The target is the Ig-like V-type domain of human CEACAM5, a cell adhesion molecule. Its site is a face of beta strands and adjoining loops, with exposed hydrophobic side chains among polar and acidic ones.

Target sequence: KLTIESTPFNVAEGKEVLLLVHNLPQHLFGYSWYKGERVDGNRQIIGYVIGTQQATPGPAYSGREIIYPNASLLIQNIIQNDTGFYTLHVIKSDLVNEEATGQFRVYPEL

Starting antibody Fv: VH: EVQLVQSGAEVKKPGASVKVSCKASGYLSSLDFMHWVRQAPGQGLEWIGGILLGDGKAKYRQKFQGRVTMTADTSTSTVYMELSSLRSEDTAVYYCARSYLFPSPYLSGDDKFVWGQGTLVTVSS VL: DVQVTQSPSSLSASVGDRVTITCRSSQSLLEVSGVDALSWYLHKPGKAPQLLIYEASKRASGVPDRFSGSGSGTDFTLTISSLQPEDFATYYCMQHYRLPLTFGQGTKVEIK

Binder residues are marked HC (heavy chain) or LC (light chain) and numbered sequentially along each chain. All structures are modelled, and effects on binding are predicted from them, not measured. Each candidate is built on and compared with the template, the best design so far.

## Candidate 1

HC P105 rests on target G41 and N42, while LC R98 forms a salt bridge with target D94 and touches V96. What does HC P105K/LC R98K do?

Result: Predicted binding is far weaker. No reliable pose emerges to explain why.

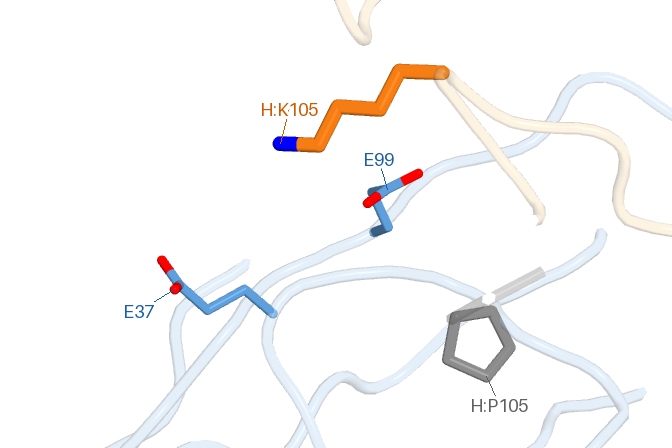
HC P105K with target E37 and E99, old binder overlaid on the new pose (old side chain gray, new orange, target blue). In every panel, a dashed line is a polar contact in that particular model; a bond that most other predictions lack is treated as absent in the text.

## Candidate 2

HC L31 touches target V49, and LC V32 lies along target N97, E98 and E99. How does HC L31F/LC V32P fare?

Result: Predicted affinity is higher, and this becomes the template. Phenylalanine reaches target G47, V49 and T56; proline keeps N97 and E99. Broader packing or a stiffer loop could be responsible.

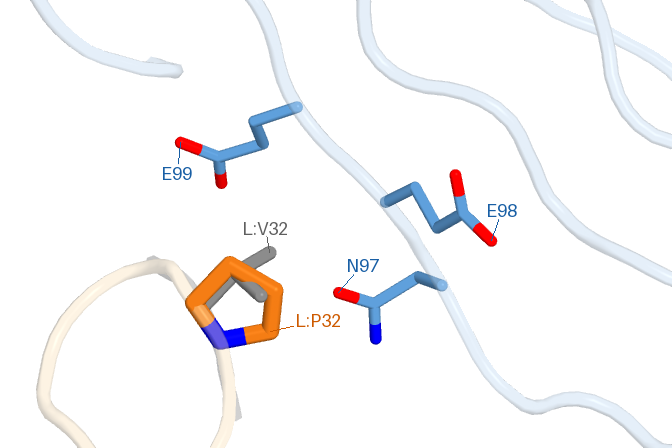
LC V32P beside target N97, E98 and E99.

## Candidate 3

LC P32 meets target N97 and E99, and LC Y97 covers target V96. What follows from LC P32G/Y97F?

Result: This is a far poorer predicted binder, with no dependable pose. Glycine may loosen the loop, or the lost hydroxyl may matter.

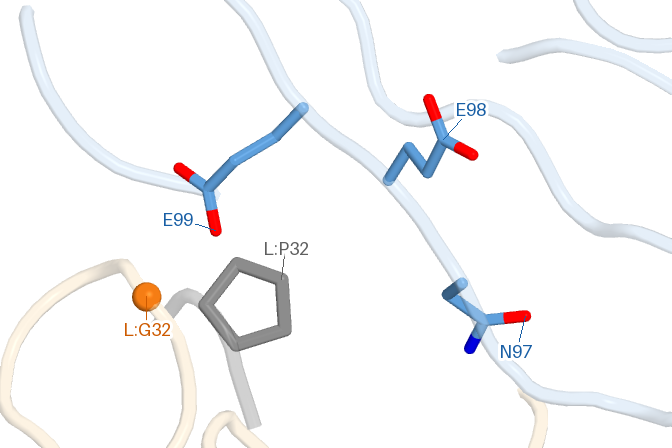
LC P32G beside target N97, E98 and E99.

## Candidate 4

HC F102 nestles against target G30, Y31, S32, H89 and I91, and LC P32 against target N97 and E99. What about HC F102L/LC P32V?

Result: Predicted affinity is probably lower. Valine regains target E98, but leucine keeps only S32 and I91, perhaps covering the strands less well than a ring.

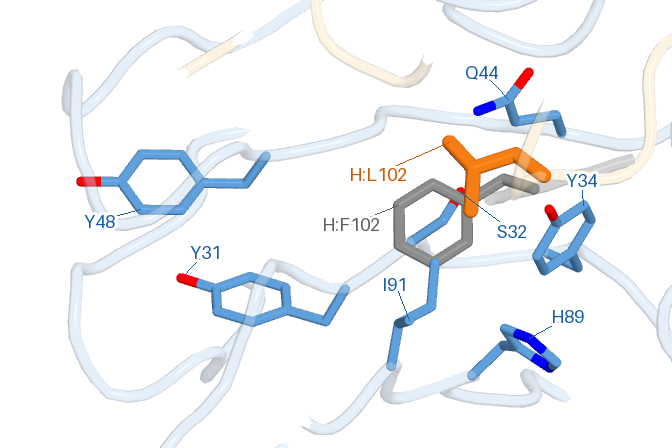
HC F102L among target Y31, S32, H89 and I91.

## Candidate 5

HC F102 covers that same patch, while HC S104 grazes target G41 and Q44. How does HC F102K/S104L compare?

Result: The calculation strongly disfavors it and leaves the pose uncertain. Burying lysine's charge is a plausible cost.

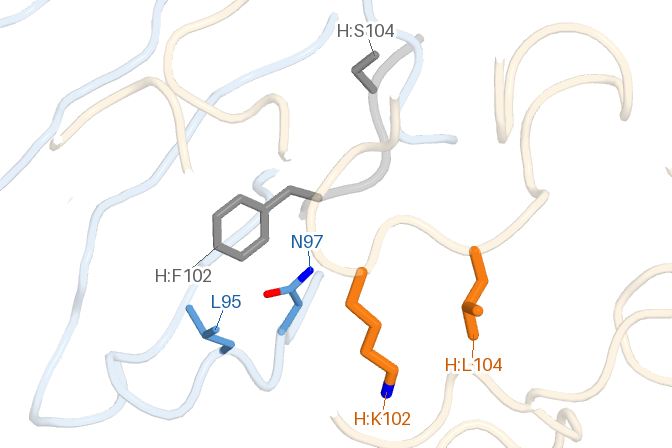
HC F102K/S104L with target L95 and N97, old binder overlaid on the new pose.

## Candidate 6

HC F31 contacts target G47, V49 and T56, and HC F102 the patch around target I91. What happens with HC F31I/F102L?

Result: Predicted binding is much weaker, without a trustworthy pose. As in candidate 4, losing the HC F102 ring is a suspect.

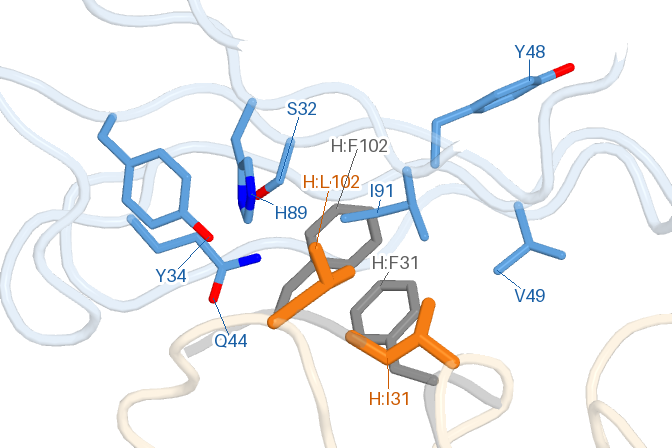
HC F31I/F102L near target S32, V49 and I91.

## Candidate 7

HC F31 still lies on target G47, V49 and T56, and HC S104 skims target G41 and Q44. What does HC F31S/S104H bring?

Result: It is a better predicted binder and the new template. Serine only brushes target V49, and histidine G41, but the HC Y106 backbone gains a hydrogen bond to target N42. The loop may sit more favorably.

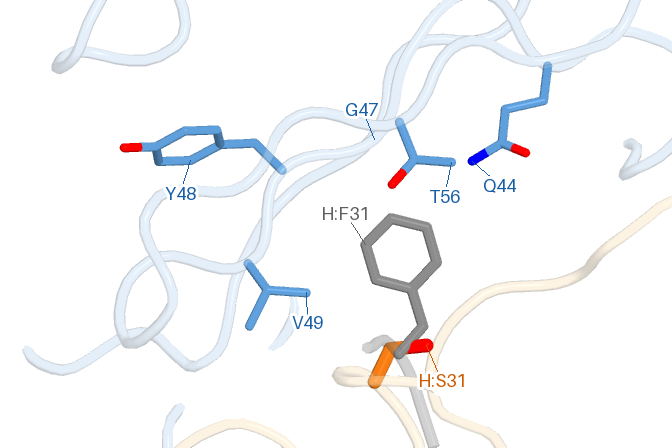
HC F31S near target G47, V49 and T56.

## Candidate 8

HC P103 sits on target V39, and HC H104 grazes target G41. How does HC P103V/H104Y perform?

Result: Predicted affinity is lower. Valine adds packing and a backbone hydrogen bond to target Y34, while tyrosine stays peripheral. However, HC K59 loses target F29 and S93, and LC E31 its bond to target N97, suggesting a costly shift.

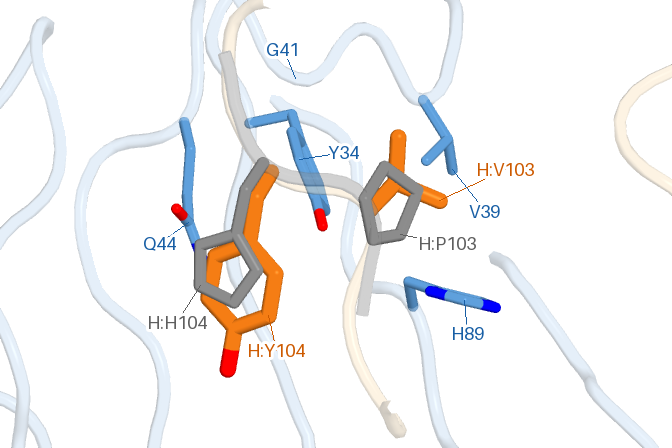
HC P103V/H104Y near target Y34, V39 and G41.

## Candidate 9

HC L52 touches target F29, and HC P105 target G41 and P59. What comes of HC L52F/P105A?

Result: Predicted binding is slightly stronger, so both edits enter the template. Phenylalanine spans target F29 and V49; alanine keeps P59 and bonds to G41, backbone to backbone. Backbone hydrogen bonds also join HC G54 to target T52 and HC P103 to target Y34. Wider hydrophobic cover may contribute.

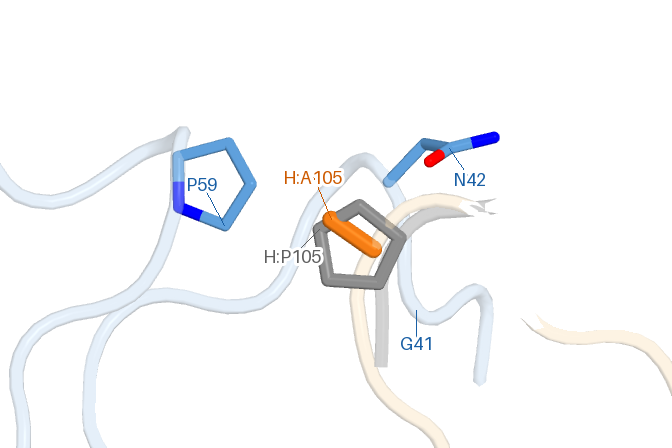
HC P105A beside target G41, N42 and P59.

## Candidate 10

HC F52 covers target F29 and V49, and HC L101 target F29 and I91. What is the effect of HC F52Y/L101V?

Result: It is expected to be a far weaker binder, and its pose is unresolved. This hydrophobic patch may reject an added hydroxyl or a shorter side chain.

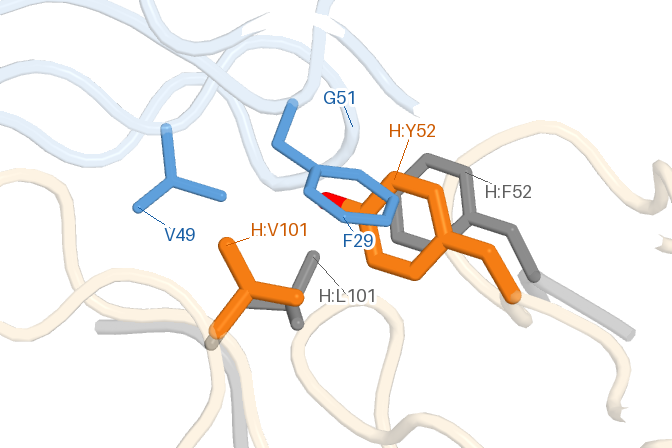
HC F52Y/L101V with target F29, V49 and G51, old binder overlaid on the new pose.

## Candidate 11

HC S31 brushes target V49, and HC K57 has no lasting contact. Where does HC S31F/K57E lead?

Result: Predicted affinity is about unchanged, and the template stays. Phenylalanine reaches target G47, V49 and T56, and glutamate F29. Lost hydrogen bonds to target T52 and N42 may offset that packing.

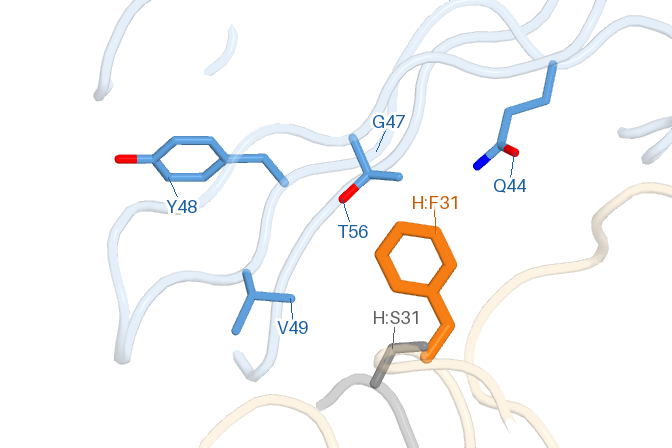
HC S31F near target G47, V49 and T56.

## Candidate 12

HC S30 lightly touches target V49, T52 and Q54, and HC S31 only V49. What about HC S30I/S31F?

Result: Predicted binding is much the same, so neither edit is kept. Isoleucine meets target V49 and Q54, and phenylalanine G47 through V49 and T56. Again, packing seems to be traded for the same hydrogen bonds.

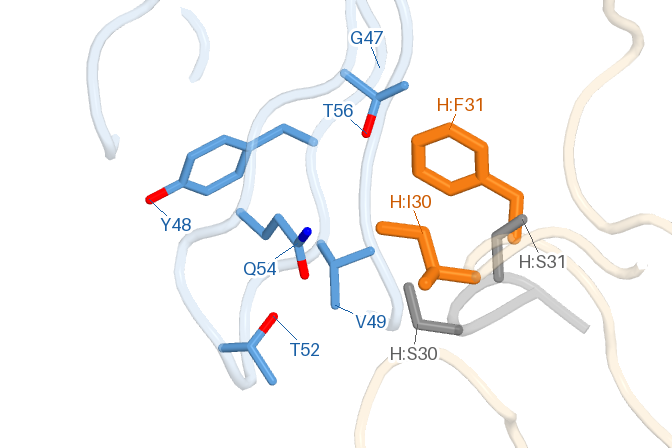
HC S30I/S31F near target V49, Q54 and T56.

## Candidate 13

HC A105 bonds to target G41 and touches P59, while LC H96 lacks a steady partner. How does HC A105P/LC H96D compare?

Result: The calculation has no real preference, and the template stands. Proline rests on target G41 and P59. Backbone bonds to target G41, T52 and Y34 disappear, perhaps balanced by HC Y106 settling against target N42 and P59.

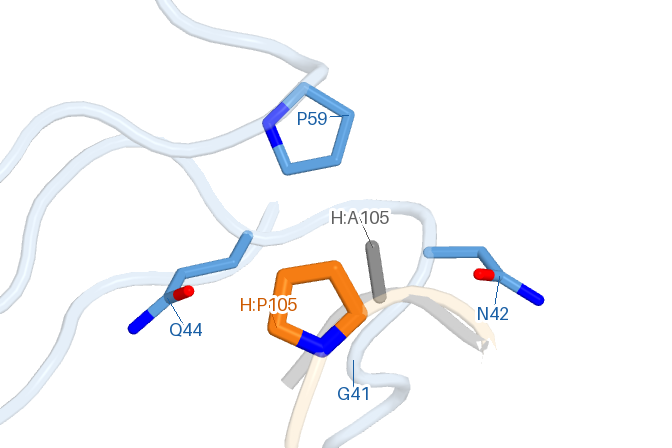
HC A105P beside target G41, N42 and P59.

## Candidate 14

HC P103 bonds to target Y34 and touches V39; LC P32 lines target N97 through E99. What does HC P103W/LC P32H do?

Result: Predicted affinity is far lower. Tryptophan touches target Y34, V39 and G41, but histidine keeps only E99. Backbone bonds to target Y34, G41 and N42 vanish, suggesting that bulk displaces the loops.

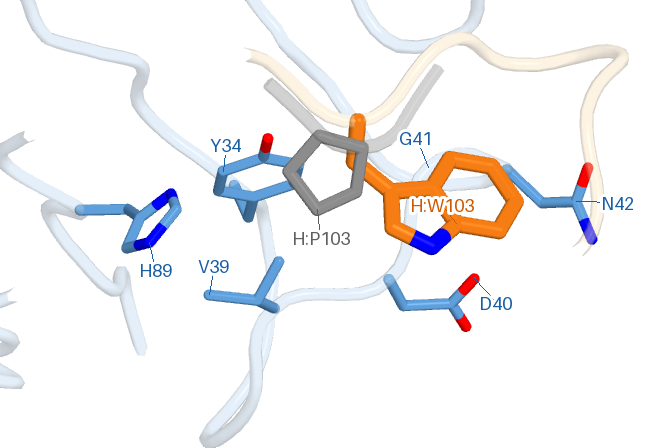
HC P103W near target Y34, V39 and G41.

## Candidate 15

LC E31 hydrogen-bonds to target N97, and LC P32 lies along that same strand. How does LC E31K/P32L fare?

Result: It is heavily disfavored by the calculation, with no convincing pose. Losing the hydrogen bond or proline's rigidity could explain this.

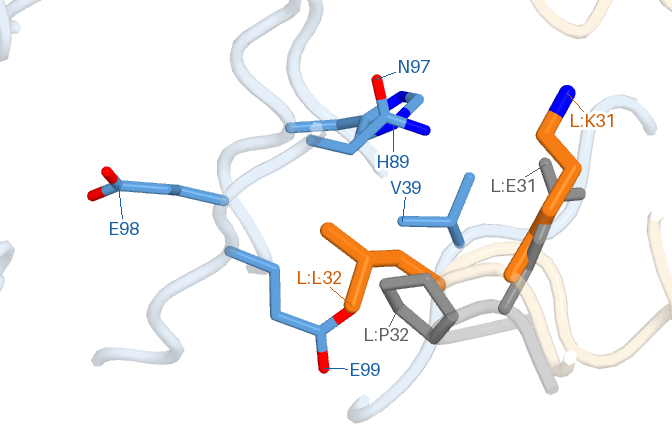
LC E31K/P32L with target N97, E98 and E99, old binder overlaid on the new pose.

## Candidate 16

HC H104 skims target G41 and Q44, and LC P32 contacts target N97 through E99. What if HC H104S/LC P32V restores the starting residues?

Result: Predicted binding is slightly weaker. Serine remains peripheral, and valine keeps target E98 and E99. Lost hydrogen bonds to target N42 and N97 may contribute.

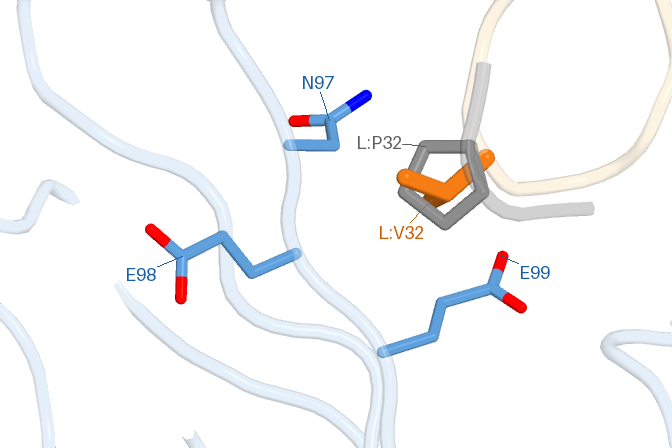
LC P32V beside target N97, E98 and E99.

## Candidate 17

HC F102 covers target G30 through S32 and I91, and HC P103 target Y34 and V39. What follows from HC F102Q/P103M?

Result: This is a poorer predicted binder. Glutamine makes backbone hydrogen bonds with target S32 and Q44, while methionine takes over much of the ring's patch. The loop apparently shifts, losing bonds to target Y34, G41 and N42.

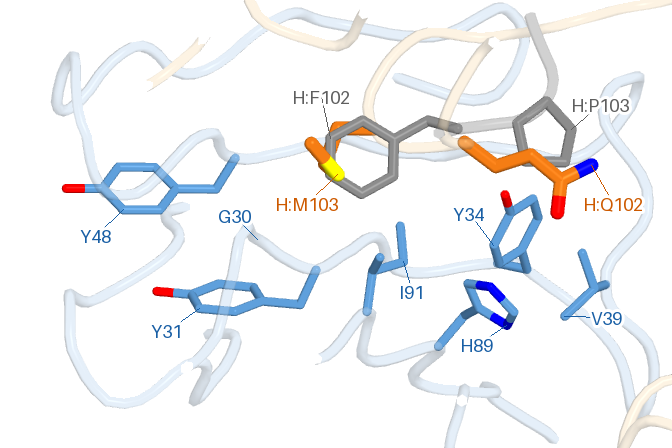
HC F102Q/P103M with target Y31, Y34 and I91, old binder overlaid on the new pose.

## Candidate 18

HC G54 bonds to the backbone of target T52, and LC E31 to target N97. What happens with HC G54H/LC E31T?

Result: Predicted affinity is much lower, and no reliable pose appears. Histidine may crowd the loop, or threonine may fall short of target N97.

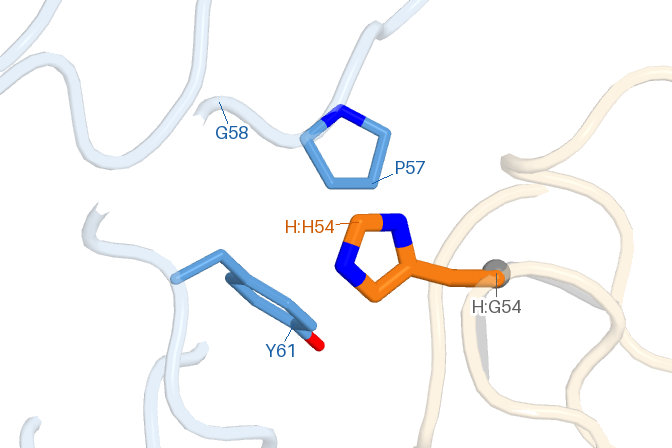
HC G54H with target P57, G58 and Y61, old binder overlaid on the new pose.

## What the predictions favor

Candidate 9 is the best overall and a far better predicted binder than the start. It carries HC L31S/L52F/S104H/P105A and LC V32P.

Final sequence: VH: EVQLVQSGAEVKKPGASVKVSCKASGYLSSSDFMHWVRQAPGQGLEWIGGIFLGDGKAKYRQKFQGRVTMTADTSTSTVYMELSSLRSEDTAVYYCARSYLFPHAYLSGDDKFVWGQGTLVTVSS VL: DVQVTQSPSSLSASVGDRVTITCRSSQSLLEPSGVDALSWYLHKPGKAPQLLIYEASKRASGVPDRFSGSGSGTDFTLTISSLQPEDFATYYCMQHYRLPLTFGQGTKVEIK

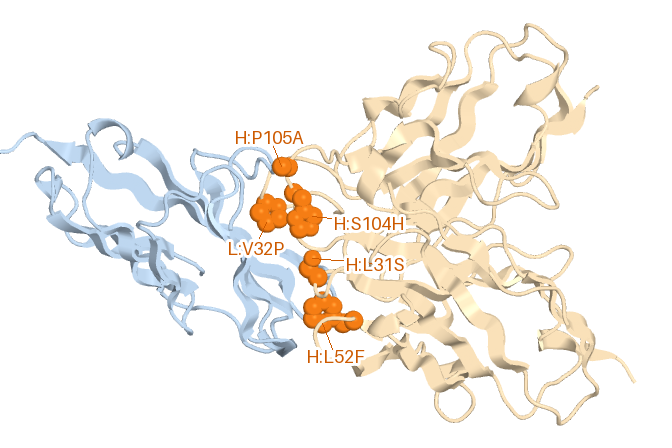
The final complex, target pale blue and binder pale orange, with side chains changed from the start as orange spheres.

Because edits come in pairs, individual preferences are inferences. The predictions favor a hydrophobic center: HC F33, F52 and L101 around target F29, and an aromatic HC F102 against target G30 through S32 and I91. Beside it, they favor proline at HC 103 and a compact alanine or proline at HC 105, near target Y34 and G41 respectively.

On the light chain, they favor LC E31 bonding to target N97, with a rigid LC P32 alongside. LC Y97, R98 and L99 cover target D94 through V96, arginine supplying the salt bridge.

Extra hydrophobic bulk at HC 30 and 31 brings no evident predicted gain. The calculations argue against replacing the HC F102 ring, enlarging HC G54 or P103, or putting lysine at HC 105 or LC 31.